The target is a YD repeat-containing protein from Paenibacillus, or possibly one domain of it. The site spans its N-terminal tail, one face of a helix and the neighbouring strands.

Target sequence: MKEINDQDLERYLNAATKQARAKAKAAGTSVVYEENGKMVREFADGRKTQVIYDEHGHRTEVEYAGN

Starting minibinder, 78 residues long: MSLRDYGREFYDAMRSPEELDRLLASIGVEDADERASFAEEFRALYTLARADGLSESDIIRLLAAMIKRQLGPFLARQ

Computed backbone of the complex, before any changes:
């Protein structure tokens, strides 16, 4: 059994993310991902918030327009 | 705890959705919808790798890489 290389690794990661996001969109649920160094939550209607954990672990969400 | 150690824990947590959810909560993912989003990615990765017949060690390696990609900010706060 051969070991996967770095290209295969990236391919699996990207395929998994694509599949999970497609499933969430079909189910009407939100997804969380990184965009421009920020943690972003995207809702089924296309609205986005930035998820922020401060240095004390407190979570907040703010409106996010994207770049 | 190393990324490989986390990869093993995620691999074992694939036994049930409840175990994976608890693991994500223990890492600091506070929101249930966030945990569900991350869990879907890990489950999809596991399923794709299993369908292609990848070894346990390769699957753990993939999970560790996904942990680094998606959960890095949470791990930095540990």
């Amino acid at each position: 059994m051969k070991e996967i290389n770095d290209q295969d690794l990236e391919r699996y990661l990207n395929a998994a993310t694509k599949q999970a996001r497609a499933k969430a969109k079909a189910a009407g649920t939100s997804v969380v991902y990184e965009e421009n160094g920020k943690m972003v939550r995207e809702f089924a209607d296309g609205r986005k918030t930035q998820v922020i954990y401060d240095e004390h672990g407190h979570r907040t969400e703010v409106e996010y327009a994207g770049n | 705890m190393s990324l490989r150690d986390y990869g093993r824990e995620f691999y074992d947590a694939m036994r049930s959705p409840e175990e994976l959810d608890r693991l994500l909560a223990s890492i600091g993912v506070e929101d249930a919808d966030e945990r569900a989003s991350f869990a879907e990615e890990f489950r999809a990765l596991y399923t794709l790798a299993r369908a292609d017949g990848l070894s346990e060690s390769d699957i753990i390696r993939l999970l560790a890489a996904m942990i680094k990609r998606q959960l890095g900010p949470f791990l930095a706060r540990q």

All structures and binding outcomes here were computed, not measured in the lab.

## Aspartate 58 to arginine

The binder's Asp58, in helix 4, rested against target Ile4. With arginine there, predicted binding was about as strong as in the starting design, which remained the working design. Arg58 also touched Ile4, suggesting that charge mattered little to this contact.

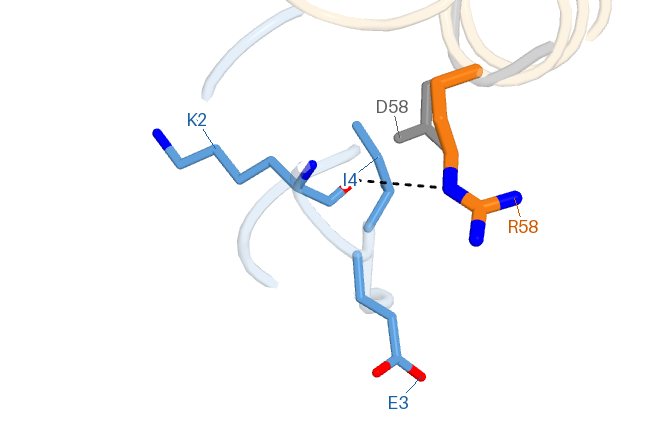
Aspartate 58 to arginine, with the old side chain gray, the new one orange, and target Lys2, Glu3 and Ile4 blue. These views use one predicted model apiece and draw its polar contacts as dashes; some don't hold up in repeat predictions, and the text doesn't count them.

## Positions 33, 58 and 77

This variant changed aspartate 33 to tryptophan, aspartate 58 to glutamate and arginine 77 to tyrosine. Asp33 had formed a salt bridge with target Arg41, while the others touched target Ile4 and Tyr53, respectively. The binder lost predicted affinity. Glu58 and Tyr77 found hydrogen bonds to the target backbone, perhaps too little to offset the salt bridge that Trp33 gave up.

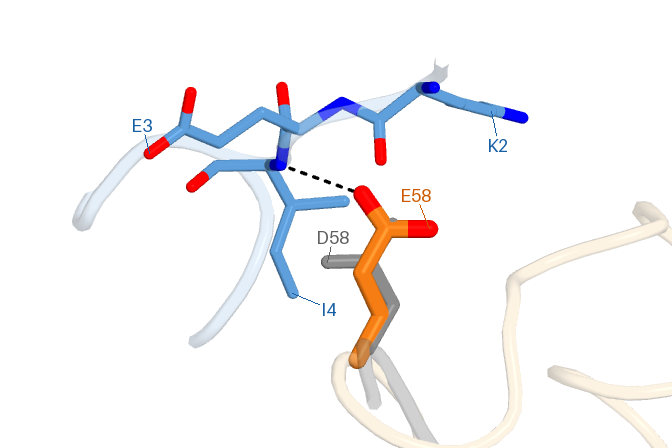
Aspartate 58 to glutamate, beside target Lys2, Glu3 and Ile4.

## Leucine 45 to arginine

Leu45, in binder helix 3, sat among target Tyr12, Leu13 and Ala16. The arginine variant lost heavily to the working design on predicted affinity. It could not be placed reliably on the target, probably because burying a long, charged side chain in that nonpolar patch was costly.

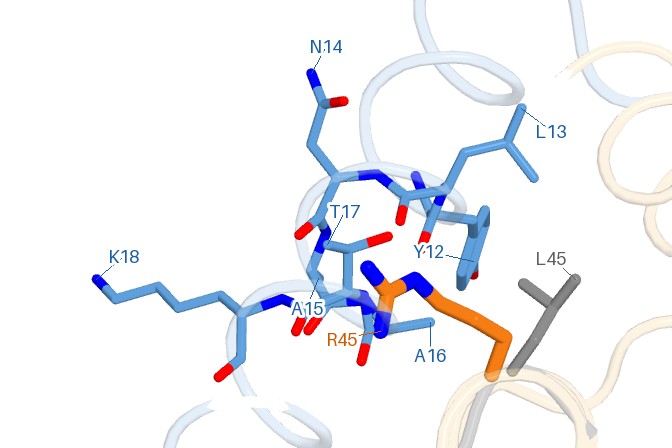
Leucine 45 to arginine, laid onto the earlier design's pose near target Tyr12, Leu13 and Ala16.

## Phenylalanine 38 to tyrosine

Phe38, also in helix 3, leaned on target Val32. The tyrosine variant was predicted to perform better and became the working design. Tyr38 still met Val32, while binder Ser37 stopped packing against that residue, so the contacts left the gain unexplained.

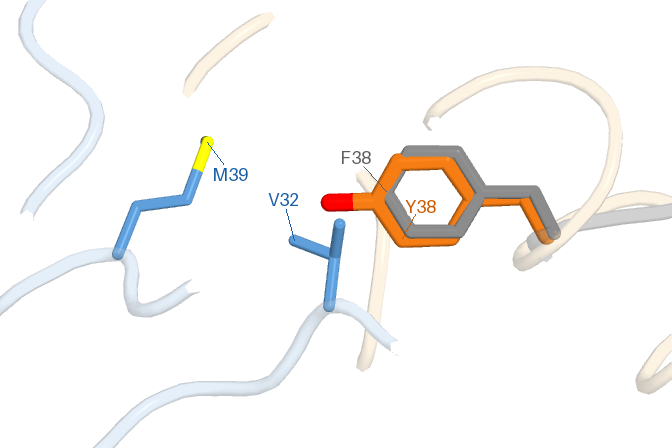
Phenylalanine 38 to tyrosine, near target Val32 and Met39.

## Positions 31, 41 and 45

Next came aspartate 31 to tryptophan, glutamate 41 to tyrosine and leucine 45 to valine. Asp31 had paired with target Arg41, Glu41 had hydrogen-bonded to target Thr17, and Leu45 had filled the nonpolar patch. Together, the replacements greatly weakened predicted binding. Both polar links disappeared and Val45 reached only target Tyr12; any of these losses could have contributed.

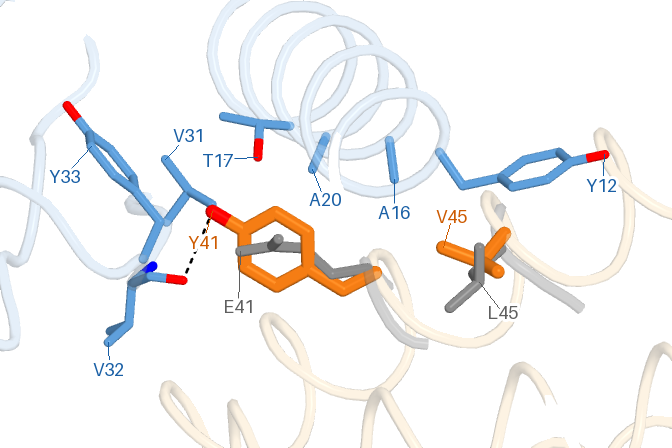
Glutamate 41 to tyrosine and leucine 45 to valine, facing target Tyr12, Ala16, Thr17 and Val32.

## Glutamate 34 to aspartate

The binder's Glu34, in helix 3, touched target Val32, hydrogen-bonded to Tyr53 and formed a salt bridge with Arg59. With aspartate, modelled binding was stronger, and the replacement was kept. The shorter acid preserved both polar links and may have let its neighbours settle closer: the backbone bond to target Tyr53 shifted from binder Glu30 to Asp31, and Tyr38 reached target Met39.

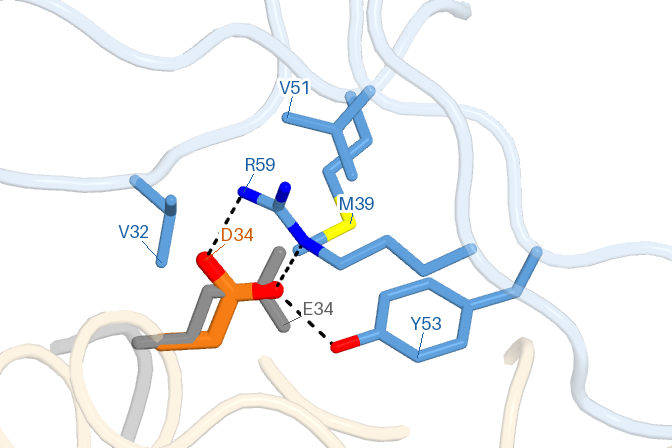
Glutamate 34 to aspartate, among target Val32, Tyr53 and Arg59.

## Positions 29, 33 and 53

This variant combined valine 29 to tryptophan, aspartate 33 to proline and glycine 53 to tryptophan. In the binder's loops, Val29 had grazed target Tyr53 and Gly53 had no lasting partner; in helix 3, Asp33 had paired with target Arg41. Predicted affinity fell sharply. None of the new residues held on to the target. The lost salt bridge or strain in the backbone could have been responsible.

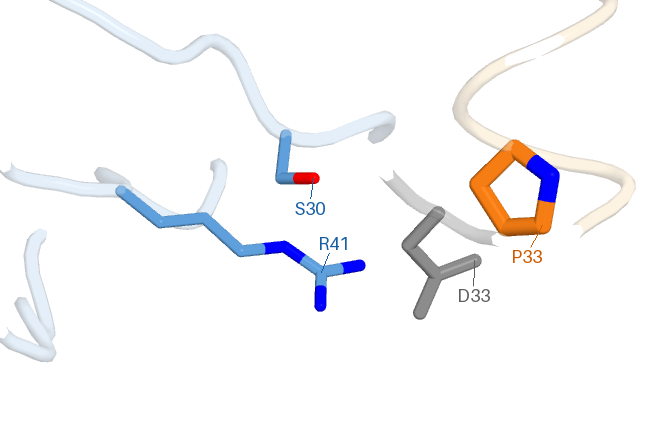
Aspartate 33 to proline, near target Ser30 and Arg41.

## Positions 34, 38 and 77

Here the replacements were aspartate 34 to arginine, tyrosine 38 to histidine and arginine 77 to lysine. Asp34 had bonded to target Tyr53 and Arg59, Tyr38 had covered target Val32 and Met39, and Arg77 had only skimmed the surface. The variant roughly tied with the working design on predicted affinity and was set aside. His38 and Lys77 made no stable contacts, but Arg34 may have compensated by covering Val32 and Met39 and pairing with the target's Glu34.

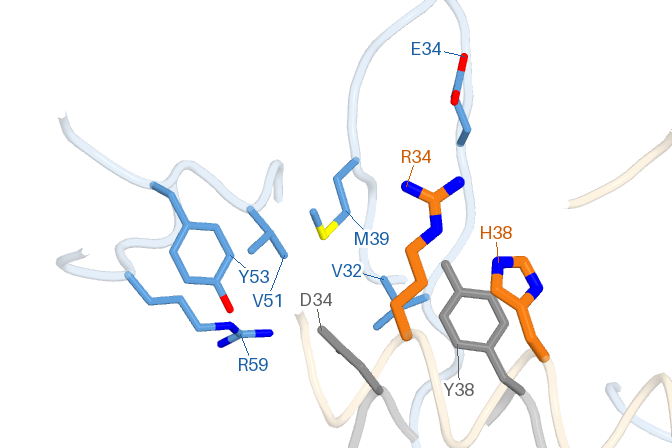
Aspartate 34 to arginine and tyrosine 38 to histidine, facing target Val32, Glu34, Met39 and Arg59.

## Aspartate 58 to serine

By now, binder Asp58 both touched target Ile4 and hydrogen-bonded to its backbone. Serine had little effect on predicted binding and was not adopted. It kept those contacts and added a hydrogen bond to target Glu3, possibly cancelled out by binder Arg61 losing its salt bridge to the same residue.

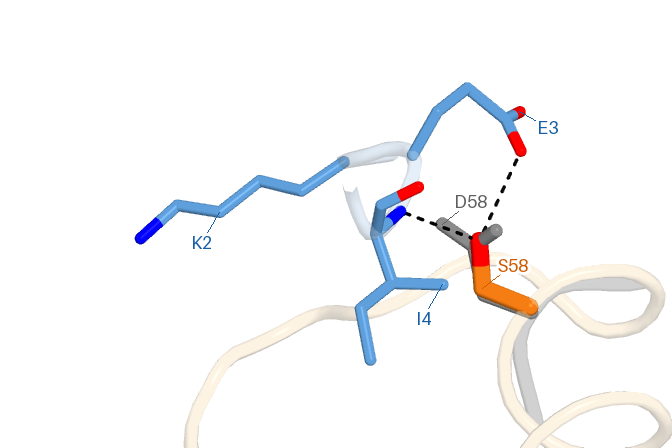
Aspartate 58 to serine, alongside target Lys2, Glu3 and Ile4.

## Leucine 45 to phenylalanine

The binder's Leu45 still nestled against target Tyr12, Leu13 and Ala16. With phenylalanine, computed binding was far weaker. The ring reached target Leu9 but left Ala16, and binder Glu41 came away from target Ala20. The patch apparently needed a particular shape as well as a nonpolar side chain.

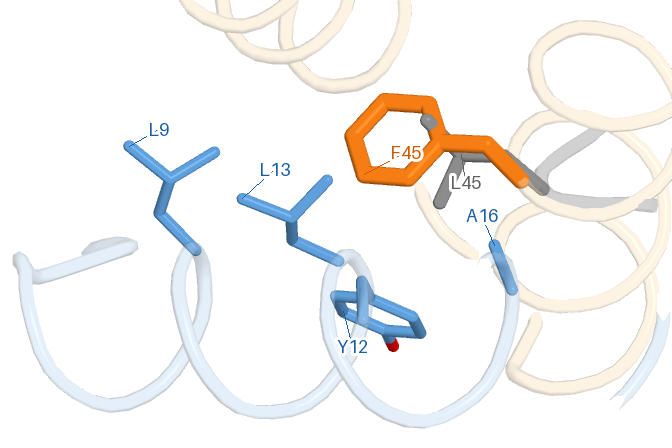
Leucine 45 to phenylalanine, among target Leu9, Tyr12, Leu13 and Ala16.

## Arginine 69 to glutamine

Arg69, in binder helix 4, formed a salt bridge with target Glu10, hydrogen-bonded to Asn14 and lay against Leu13. After the replacement, predicted affinity was about level, so arginine stayed. Gln69 only brushed the target, suggesting that those polar links added little, perhaps because water competed for them.

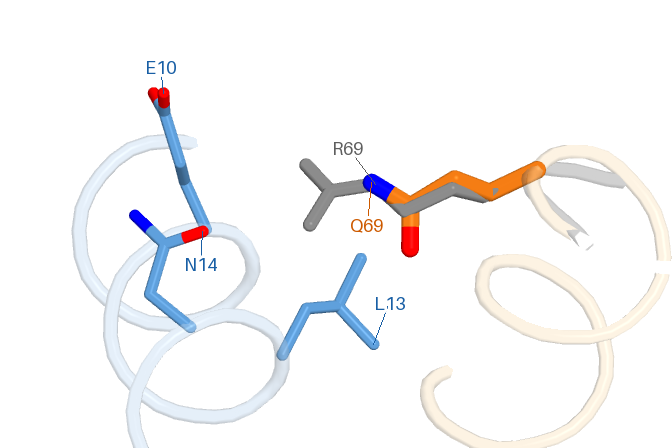
Arginine 69 to glutamine, opposite target Glu10, Leu13 and Asn14.

## Leucine 62 to serine

Leu62, in the same helix, contacted target Ile4, Leu9 and Tyr12. The serine variant roughly tied on predicted affinity, leaving the working design unchanged. Ser62 scarcely reached the target, and the contacts did not explain why losing that packing cost so little.

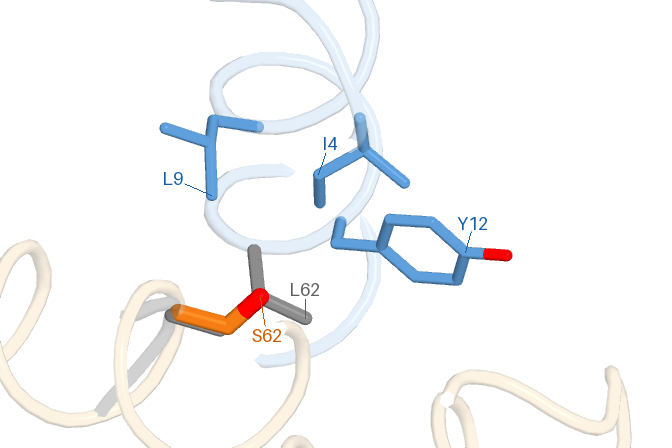
Leucine 62 to serine, near target Ile4, Leu9 and Tyr12.

## Positions 37, 41 and 55

This variant changed serine 37 to leucine, glutamate 41 to serine and serine 55 to lysine. Ser37 had hydrogen-bonded to the backbone of target Val32, and Glu41 to target Thr17, while Ser55 had grazed target Met1 from a loop. The variant was predicted to perform far worse. Leu37 and Lys55 made packing contacts, but both hydrogen bonds vanished, a plausible cause that could not be pinned on one replacement.

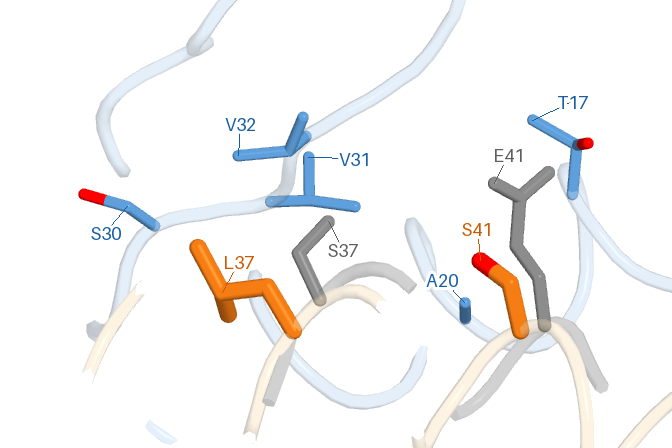
Serine 37 to leucine and glutamate 41 to serine, facing target Thr17, Ala20, Val31 and Val32.

## Leucine 54 to isoleucine

Leu54, in the loop between binder helices 3 and 4, touched target Tyr12. Isoleucine left predicted binding essentially unchanged and was not kept. It also reached target Lys2 and Ile4, but binder Arg61 lost its salt bridge to target Glu3, perhaps an even trade.

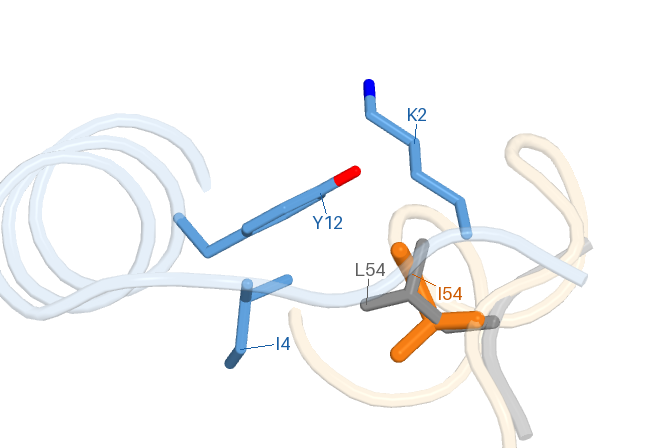
Leucine 54 to isoleucine, beside target Lys2, Ile4 and Tyr12.

## Positions 41, 54 and 58

The replacements were glutamate 41 to glutamine, leucine 54 to phenylalanine and aspartate 58 to serine. Glu41 had contacted target Thr17 and Ala20, Leu54 target Tyr12, and Asp58 target Ile4. The binder gained predicted affinity, and all three entered the working design.

Gln41 kept its bond to Thr17 and added one to the backbone of target Val32, plausibly because an amide can donate a hydrogen bond where a carboxylate cannot. Phe54 spread across target Lys2, Glu3, Ile4 and Tyr12, and Ser58 bonded to Glu3. Since Ser58 alone had been neutral, the gain probably involved one or both of the other replacements.

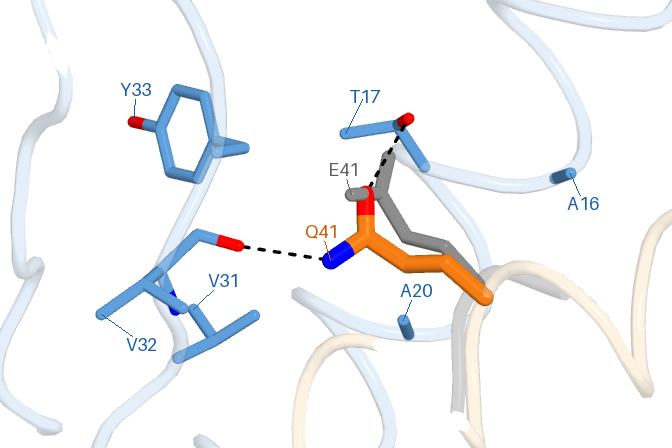
Glutamate 41 to glutamine, among target Thr17, Ala20 and Val32.

## Serine 37 to alanine

Ser37, in binder helix 3, hydrogen-bonded to the backbone of target Val32. The alanine variant lost to the working design on predicted affinity. Ala37 lay against target Val31 and Val32 but had no hydroxyl to make that bond, the likely reason for the drop.

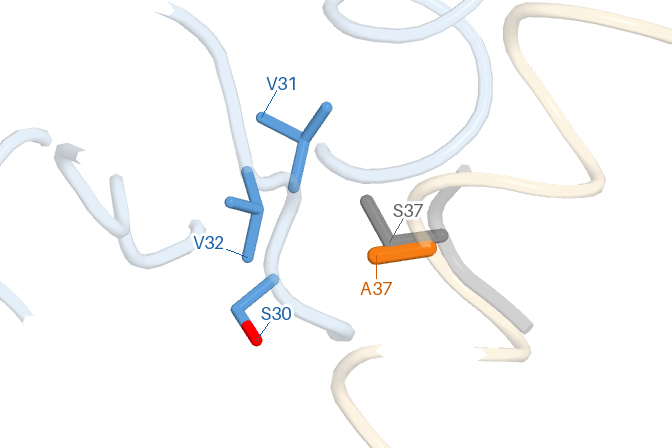
Serine 37 to alanine, next to target Ser30, Val31 and Val32.

## What this target wants

The best design carried Asp34, Tyr38, Gln41, Phe54 and Ser58. It was predicted to bind far better than the starting design, with a confidently modelled interface.

Final sequence: MSLRDYGREFYDAMRSPEELDRLLASIGVEDADDRASYAEQFRALYTLARADGFSESSIIRLLAAMIKRQLGPFLARQ

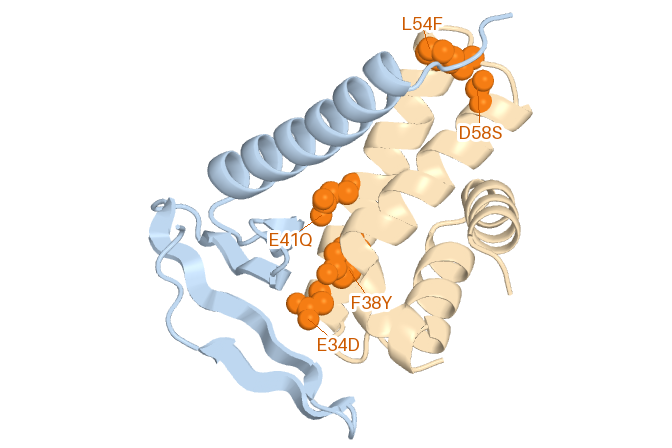
The final complex, with the target pale blue, the binder pale orange and side chains that differ from the start as orange spheres.

The predictions favored a binder whose helix 3 fitted closely against the target's helix and strands. Leucine at position 45 was the clearest preference, matching target Tyr12, Leu13 and Ala16. Nearby, they favored serine at 37 to bond with the target backbone, tyrosine over phenylalanine at 38, and aspartate over glutamate at 34, facing target Tyr53 and Arg59. A combination including Arg34 and His38 did about as well, so that corner allowed more than one solution.

Glutamine at 41, linking the target's helix and strand, was favored as part of a set with phenylalanine at 54 and serine at 58 along the target's tail. Binder positions 58, 62 and 69 tolerated the single replacements tried, even where contacts were lost.

The predictions argued against a charged or bulky aromatic side chain at 45 and against removing the hydroxyl at 37. Combinations that put tryptophan or proline at 33, or broke the hydrogen bond from position 41 to target Thr17, were also disfavored, although those replacements were never tested alone.